The binder covered a largely helical face of a bacterial NYN domain-containing protein, where a patch of nonpolar side chains lay within a rim of charged and polar ones.

Target sequence: MTTKVNILIDGGFFWQCFKKANKRNPQPADVVKTVGDVMTLVRNKTNGETEDILFRVFYYDCRPFGGEIKDTTGKIINYSASSGYAMKNKYLDTLCSMDRFALRLGELSFTGWKQDIYSKQMKPDFKQKSVDMKFGLDMATMATKRSVDKIVLIAGDSDFIAPIKFARKEGLLIYLYPLGNPIKQSLRGHCDYVLK

The starting design was a helical minibinder of 77 residues: HKEILFELLRIGYEKGYDNADPKYVPAAMEYFAKNNTPAVRDFIATDSLDDVTAKLDRAGRARKEGKSEAEVEAELN

Here is the predicted structure of the unmutated complex.
């Protein structure tokens, strides 16, 4: 008996955790390796009872902000000219082009300047729009349509508890892969498995 | 589908909803769980999730700007 697995990746969570652990920005090959590691761990949990097949990877993120902003001194900053802008767009474009990958994009908005507690410097404050909504609705649709049997979340935010509960009530198995990050007991307790 | 969109918009408004607010997702999931009807299940199975989020964002913005209910409803079409 075959079972289909979707992997849903919170792109911000993955980037932050990877960078913290490896002291470099992730590349698309690192995402591919992580997907492979996840499938190995899922198959280990299954212990041959079913044949687990990767169906699709969904990567949830926003494109980097590319507009111009006046900083607190009145100077214009053009974010589209930065190497970080080009690098992040290339990263996302590559992921989008890969087999069995679907890039799910929200929108990034500038909400003002805030002081960094450590450096005391003013930093731009960006807010993601629609990303969590797409993530939650995608889970609800997968569960209602039974397009897959298993969902693996590469995430750590307790805002996903409600979609998890919905999907489990529909009969899906929910796996959490926290990338070595500590997770709240409330999130852990709603997942069928925590990998690693 | 429009009645469900109005209900989701109402939930967001009652919670002090900004359409980008991450707290909207748990409220929507609770609504779906409580109202597991054929109509709601059909809505959840829609193929165009981007249209749903865009409609709710436009309608919520129109309501916040004080537009008429007819103008708000038009954003859900």
């Amino acid at each position: 008996m075959t079972t289909k697995v979707n992997i849903l990746i919170d792109g911000g969570f993955f980037w932050q955790c990877f960078k913290k652990a490896n002291k470099r920005n992730p590349q698309p090959a690192d995402v591919v390796k992580t997907v492979g590691d996840v499938m190995t761990l899922v198959r280990n949990k299954t212990n041959g009872e079913t044949e687990d097949i990767l169906f699709r990877v969904f990567y949830y993120d926003c494109r980097p902000f590319g507009g111009e902003i006046k900083d607190t001194t009145g100077k214009i900053i053009n974010y589209s000219a930065s190497s970080g802008y080009a690098m992040k767009n290339k990263y996302l474009d590559t992921l989008c082009s890969m087999d069995r990958f679907a890039l799910r994009l929200g929108e990034l908005s500038f909400t003002g300047w805030k002081q960094d507690i450590y450096s005391k410097q003013m930093k731009p404050d960006f807010k993601q729009k629609s990303v969590d909504m797409k993530f939650g609705l995608d889970m609800a649709t997968m569960a209602t349509k039974r397009s897959v049997d298993k969902i693996v979340l590469i995430a750590g935010d307790s805002d996903f508890i409600a979609p998890i509960k919905f999907a489990r009530k529909e009969g899906l198995l929910i796996y959490l892969y926290p990338l070595g990050n500590p997770i709240k007991q409330s999130l852990r307790g709603h997942c069928d498995y925590v990998l690693k | 589908h429009k009645e469900i969109l109005f209900e989701l918009l109402r939930i967001g408004y009652e919670k002090g909803y900004d359409n980008a607010d991450p707290k909207y997702v748990p409220a929507a999931m609770e609504y779906f769980a409580k109202n597991n009807t054929p109509a709601v299940r059909d809505f959840i199975a829609t193929d165009s999730l981007d249209d749903v989020t865009a409609k709710l964002d436009r309608a919520g913005r129109a309501r916040k700007e004080g537009k008429s209910e007819a103008e708000v409803e038009a954003e859900l079409n």

All structures and effects here were computed by modelling, and none was confirmed by experiment. Every target residue named below has a number above 100, and lower numbers belong to the binder.

The first design carried R41N, in the binder's third helix, and its predicted affinity fell far below that of the start. Arg41 had rested against the target's Thr144 and formed a salt bridge with Glu170. The variant could not be placed reliably, perhaps because asparagine has neither the reach nor the charge for that pairing.

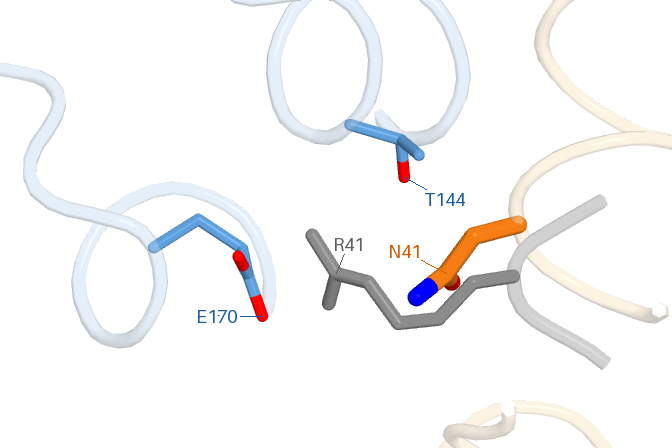
R41N beside target Thr144 and Glu170, with the old side chain in gray, the new one in orange and target residues in blue. These views use one predicted model apiece and draw its polar contacts as dashes; the text follows the consensus of the predictions, so the two can differ.

V25K, in the second helix, also had a strongly negative predicted effect. Val25 had sat against Asp132, Met133 and Pro163. No dependable complex emerged with lysine, whose long, charged side chain probably suited this partly nonpolar site poorly, despite the nearby aspartate.

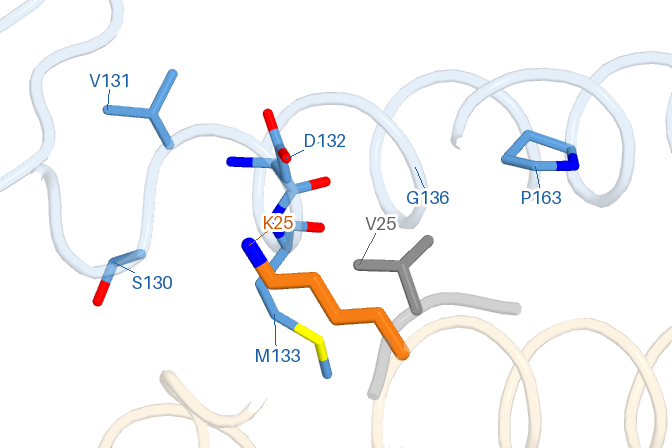
V25K laid onto the earlier design's pose, near target Asp132, Met133, Gly136 and Pro163.

The replacement A20Q, in the loop before that helix, was predicted to be harmless. Alanine and glutamine both touched Lys129, and the longer side chain found no additional partner. The starting design remained the running best.

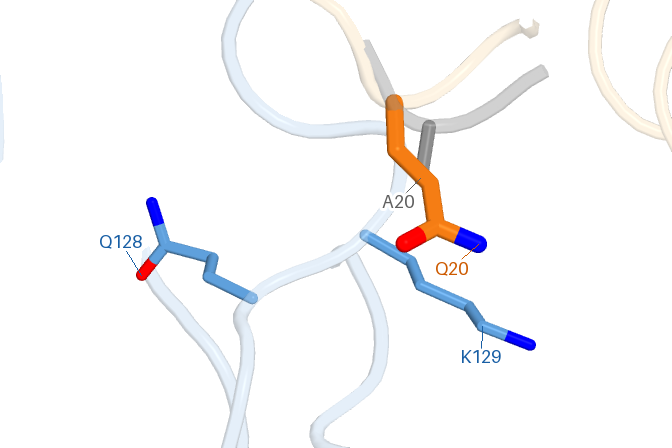
A20Q with target Gln128 and Lys129.

With V25R, the binder was predicted to bind far more weakly. Valine's contacts with Asp132, Met133 and Pro163 again gave way to an uncertain arrangement. Arginine and lysine together suggested that the site did not accommodate a long, positively charged side chain.

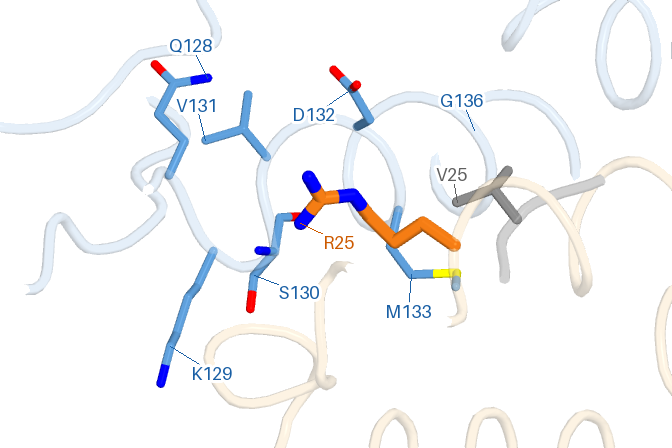
V25R beside the target stretch from Gln128 to Met133, with Gly136.

P26L, at the next position in the second helix, was predicted to be very harmful. Pro26 had lain against Ala162, and the leucine variant had no trustworthy position on the target. There may have been too little room for a bulky side chain.

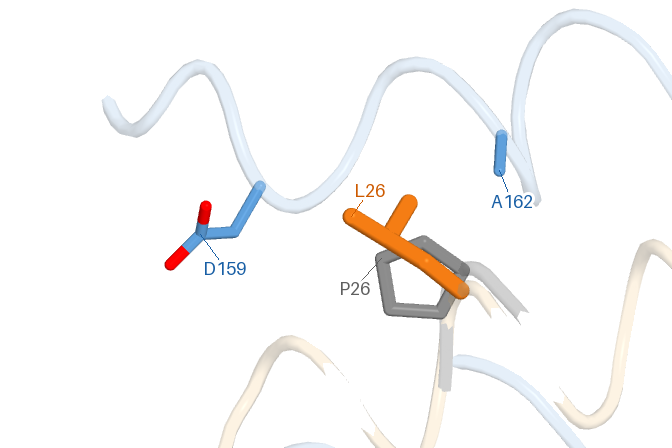
P26L with target Asp159 and Ala162.

In the fourth helix, D50E lowered predicted affinity. Asp50 had formed salt bridges with Arg104 and Lys134. Glutamate keeps the charge but adds a methylene group, so geometry was a plausible cause, although the modelled complex was too uncertain to show it.

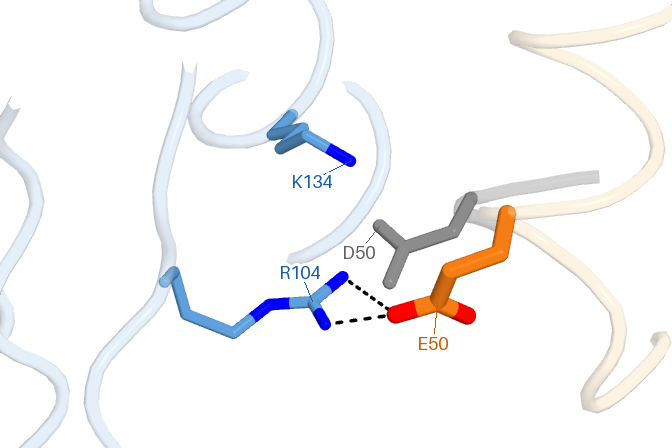
D50E with target Arg104 and Lys134.

The next design carried P26S, and predicted affinity rose sharply. Where proline had pressed against Ala162, serine only grazed that residue and Asp159. Elsewhere, the binder's Asn19 gained a backbone-to-backbone hydrogen bond with Ser130 and Ala20 met Lys127, while Val25 lost contact with Pro163 and Asp50 lost its bridge to Arg104. Proline lacks the amide hydrogen used in helical hydrogen bonding, so removing it without adding bulk may have let the helix and preceding loop settle better. This design became the running best.

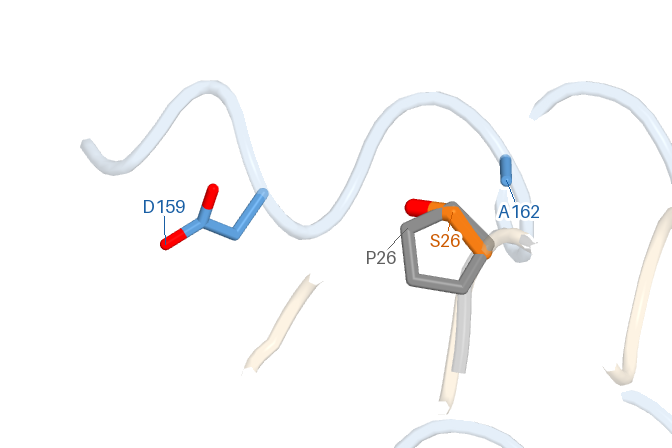
P26S with target Asp159 and Ala162.

On that background, L49S in the fourth helix had a strongly positive predicted effect. Leu49 had contacted only Leu137. Serine kept that contact, touched Lys134 and formed hydrogen bonds with Arg104 and Asp138, while neighbouring Asp50 regained its bridge to Arg104. A small hydroxyl group apparently suited this charged edge of the patch better than a bulky hydrocarbon. L49S was carried forward with P26S.

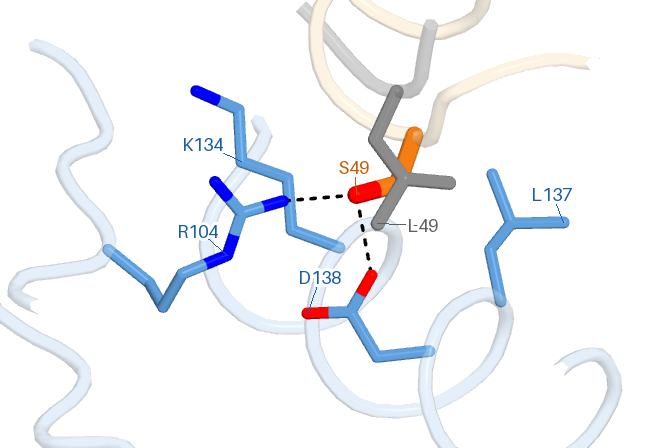
L49S among target Arg104, Lys134, Leu137 and Asp138.

Predicted affinity was far lower with I44E, in the third helix. Ile44 had nestled against Ala140, Thr144 and Phe166, with a backbone hydrogen bond to Thr141. The variant yielded no reliable complex, consistent with the cost of taking a carboxylate out of water and into a largely nonpolar site.

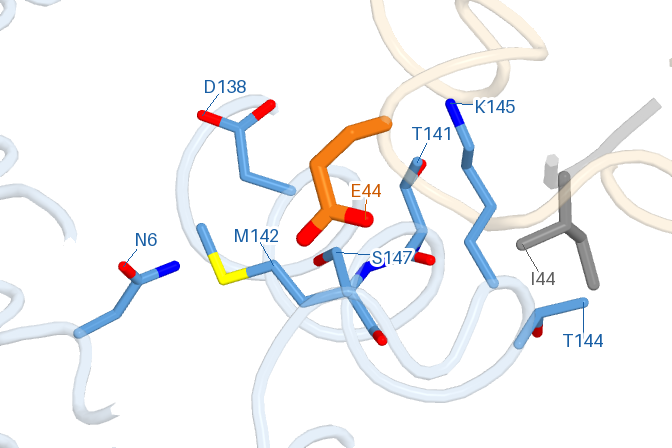
I44E laid onto the earlier design's pose, near target Thr141, Thr144 and Lys145.

M29I, in the second helix, left predicted affinity about the same. Met29 had stretched across Gly136, Leu137, Ala140, Ala162 and Pro163. Isoleucine kept the last two and added Phe166, while the binder's Val25 reached Gly136 and Ser26 formed a hydrogen bond to the backbone of Asp159. Gains and losses may have balanced, and methionine was retained.

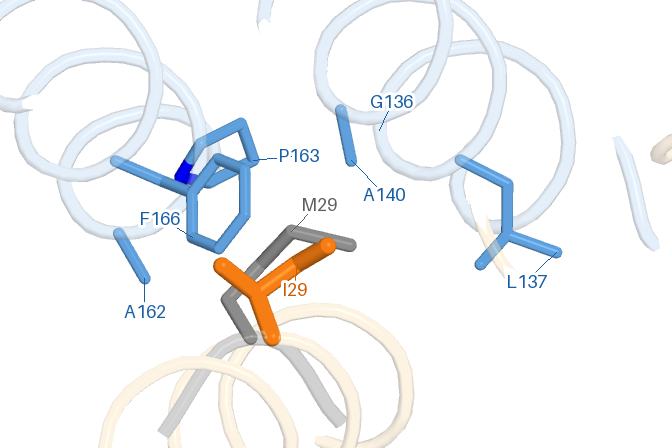
M29I with target Gly136, Leu137, Ala140, Ala162, Pro163 and Phe166.

The design with I44T was predicted to bind much more weakly. Isoleucine's fit against Ala140, Thr144 and Phe166 was replaced by a doubtful placement. Threonine is branched like isoleucine but smaller and more polar. Taken with the glutamate result, this suggested a need for nonpolar bulk that neutrality alone could not meet.

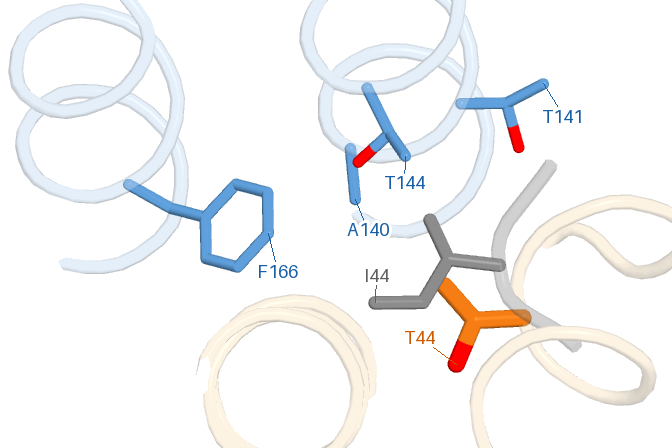
I44T laid onto the earlier design's pose, with target Ala140, Thr141, Thr144 and Phe166.

For V25L, the predicted effect was neutral. In the running best, valine touched Asp132 and Met133, whereas leucine touched Met133, Gly136 and Pro163, and the binder's Asn19 gained another hydrogen bond to Ser130. The site thus seemed to tolerate some extra size if the side chain stayed nonpolar. Valine was kept.

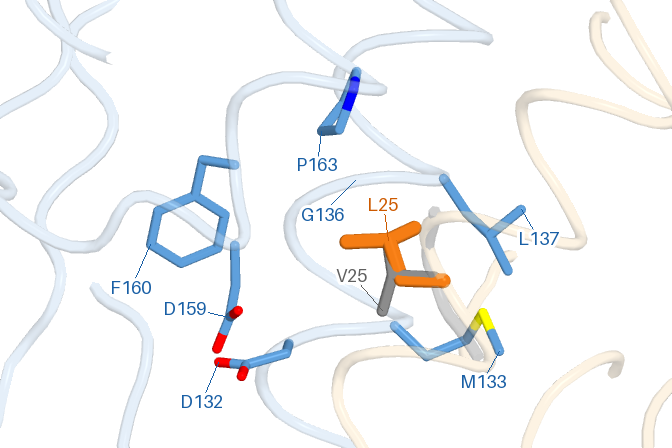
V25L near target Asp132, Met133, Gly136 and Pro163.

V52E, in the fourth helix, caused a steep fall in predicted affinity. Val52 had leaned on Leu137, and the glutamate variant could not be positioned with confidence. A charge was probably unwelcome against this leucine, which several binder side chains helped to cover.

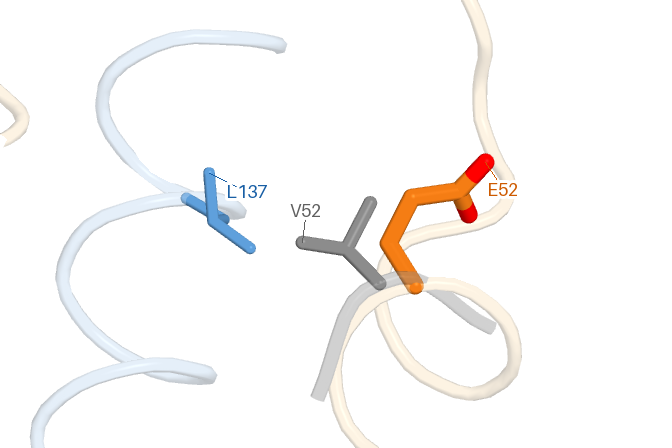
V52E with target Leu137.

The adjacent replacement T53I was predicted to be harmful. Thr53 had contacted Ser130, Met133 and Lys134. Isoleucine exchanged Ser130 for Leu137, and the binder's Ser49 lost both its hydrogen bond to Arg104 and its contact with Lys134. The larger side chain may have gained nonpolar contact at the expense of the polar network one turn away.

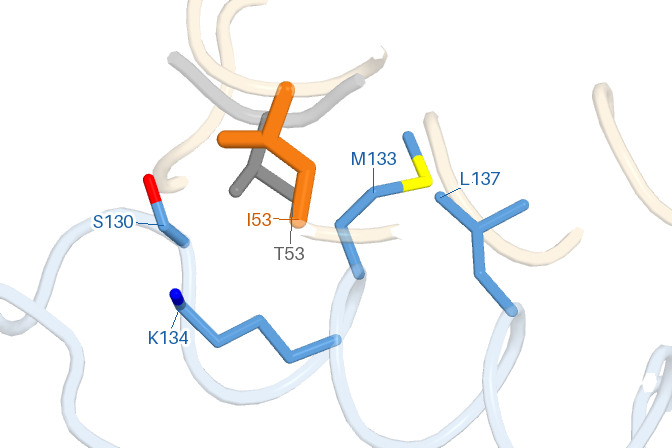
T53I with target Ser130, Met133, Lys134 and Leu137.

S26A made little difference to predicted affinity. Serine had brushed Asp159 and Ala162, while alanine brushed only Ala162 and the binder's Met29 picked up Phe166. The hydroxyl therefore seemed dispensable, supporting the view that this position needed a small residue other than proline. Serine stayed in the running best.

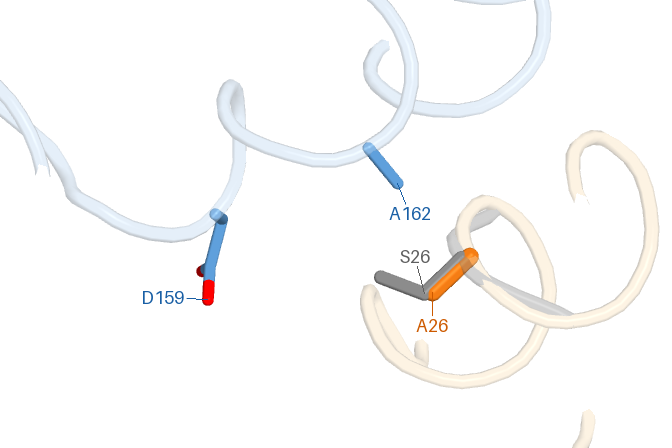
S26A with target Asp159 and Ala162.

With A28I, in the second helix, the binder was predicted to bind more tightly. Both side chains touched Met133, but the binder's Asn19 now also met Met133 and added a hydrogen bond to Ser130, and Val25 reached Gly136. Isoleucine may have enclosed the target methionine more fully, since similar neighbouring gains had brought no benefit with V25L. A28I joined the running best.

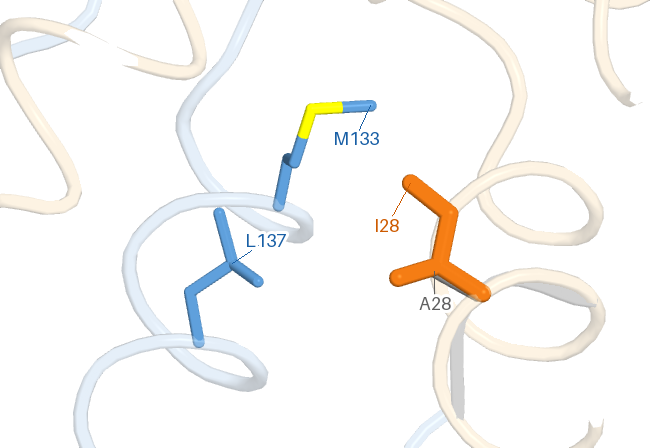
A28I with target Met133 and Leu137.

The predicted effect of R41P was strongly negative. Arg41 had still been touching Thr144 and pairing with Glu170, and no credible complex was obtained without it. Proline may have distorted the third helix, but the similar result with asparagine pointed to loss of the long, basic side chain as a shared cause.

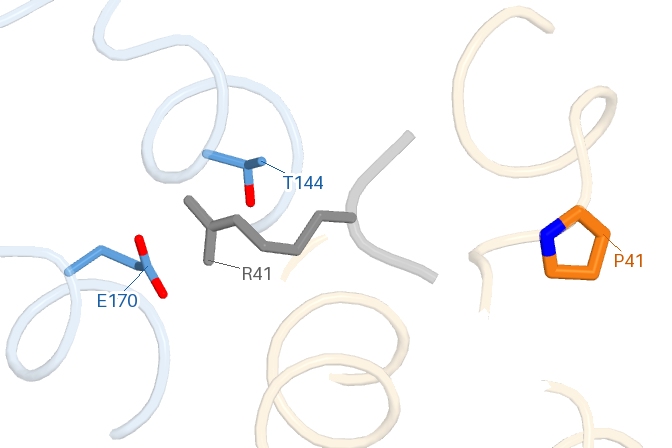
R41P laid onto the earlier design's pose, with target Thr144 and Glu170.

N19M, in the loop, left predicted affinity essentially unchanged and was not carried forward. Methionine kept the backbone-to-backbone hydrogen bond with Ser130 and the contact with Met133, but traded asparagine's other hydrogen bond to Ser130 for simple packing. The binder's Thr53 lost contact with Ser130, and Leu56 with Met133. The loop's contribution may have come mainly from its backbone.

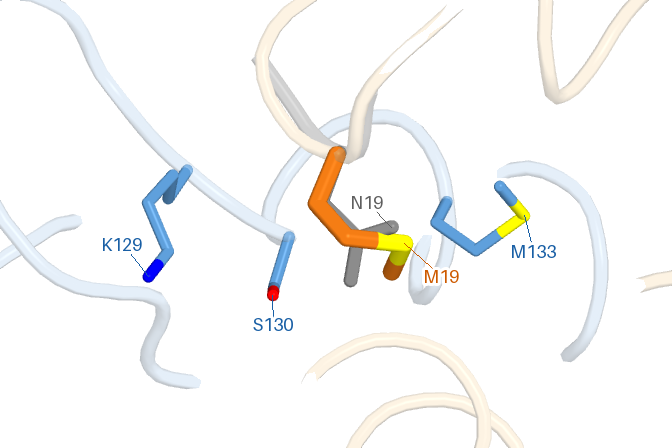
N19M with target Lys129, Ser130 and Met133.

The best design overall combined P26S, L49S and A28I, and its predicted affinity was far higher than that of the start, with a confidently modelled interface.

Its sequence was: HKEILFELLRIGYEKGYDNADPKYVSAIMEYFAKNNTPAVRDFIATDSSDDVTAKLDRAGRARKEGKSEAEVEAELN

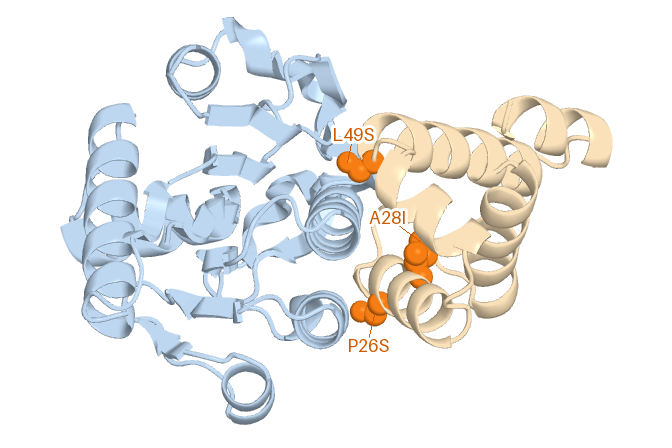
The final complex, with the target in pale blue, the binder in pale orange and the side chains changed by P26S, A28I and L49S as orange spheres.

The predictions favored a binder that covered the target's Met133, Leu137, Ala140 and Phe166 with nonpolar side chains: valine or leucine at binder position 25, isoleucine at 28, methionine or isoleucine at 29, isoleucine at 44 and valine at 52. The binder's Tyr24, Phe32 and Leu56 shared this surface but were never varied. Position 26 was best kept small, as serine or alanine, while loop positions 19 and 20 tolerated the replacements tried.

At the rim, the predictions favored closely matched polar partners: Arg41 for the target's Glu170, Ser49 for Arg104 and Asp138, and Asp50 for Arg104 and Lys134. They argued against positive charge at binder position 25, negative charge at 44 or 52, threonine at 44, proline or leucine at 26, loss of the arginine at 41, and the larger side chains tried at 49, 50 and 53.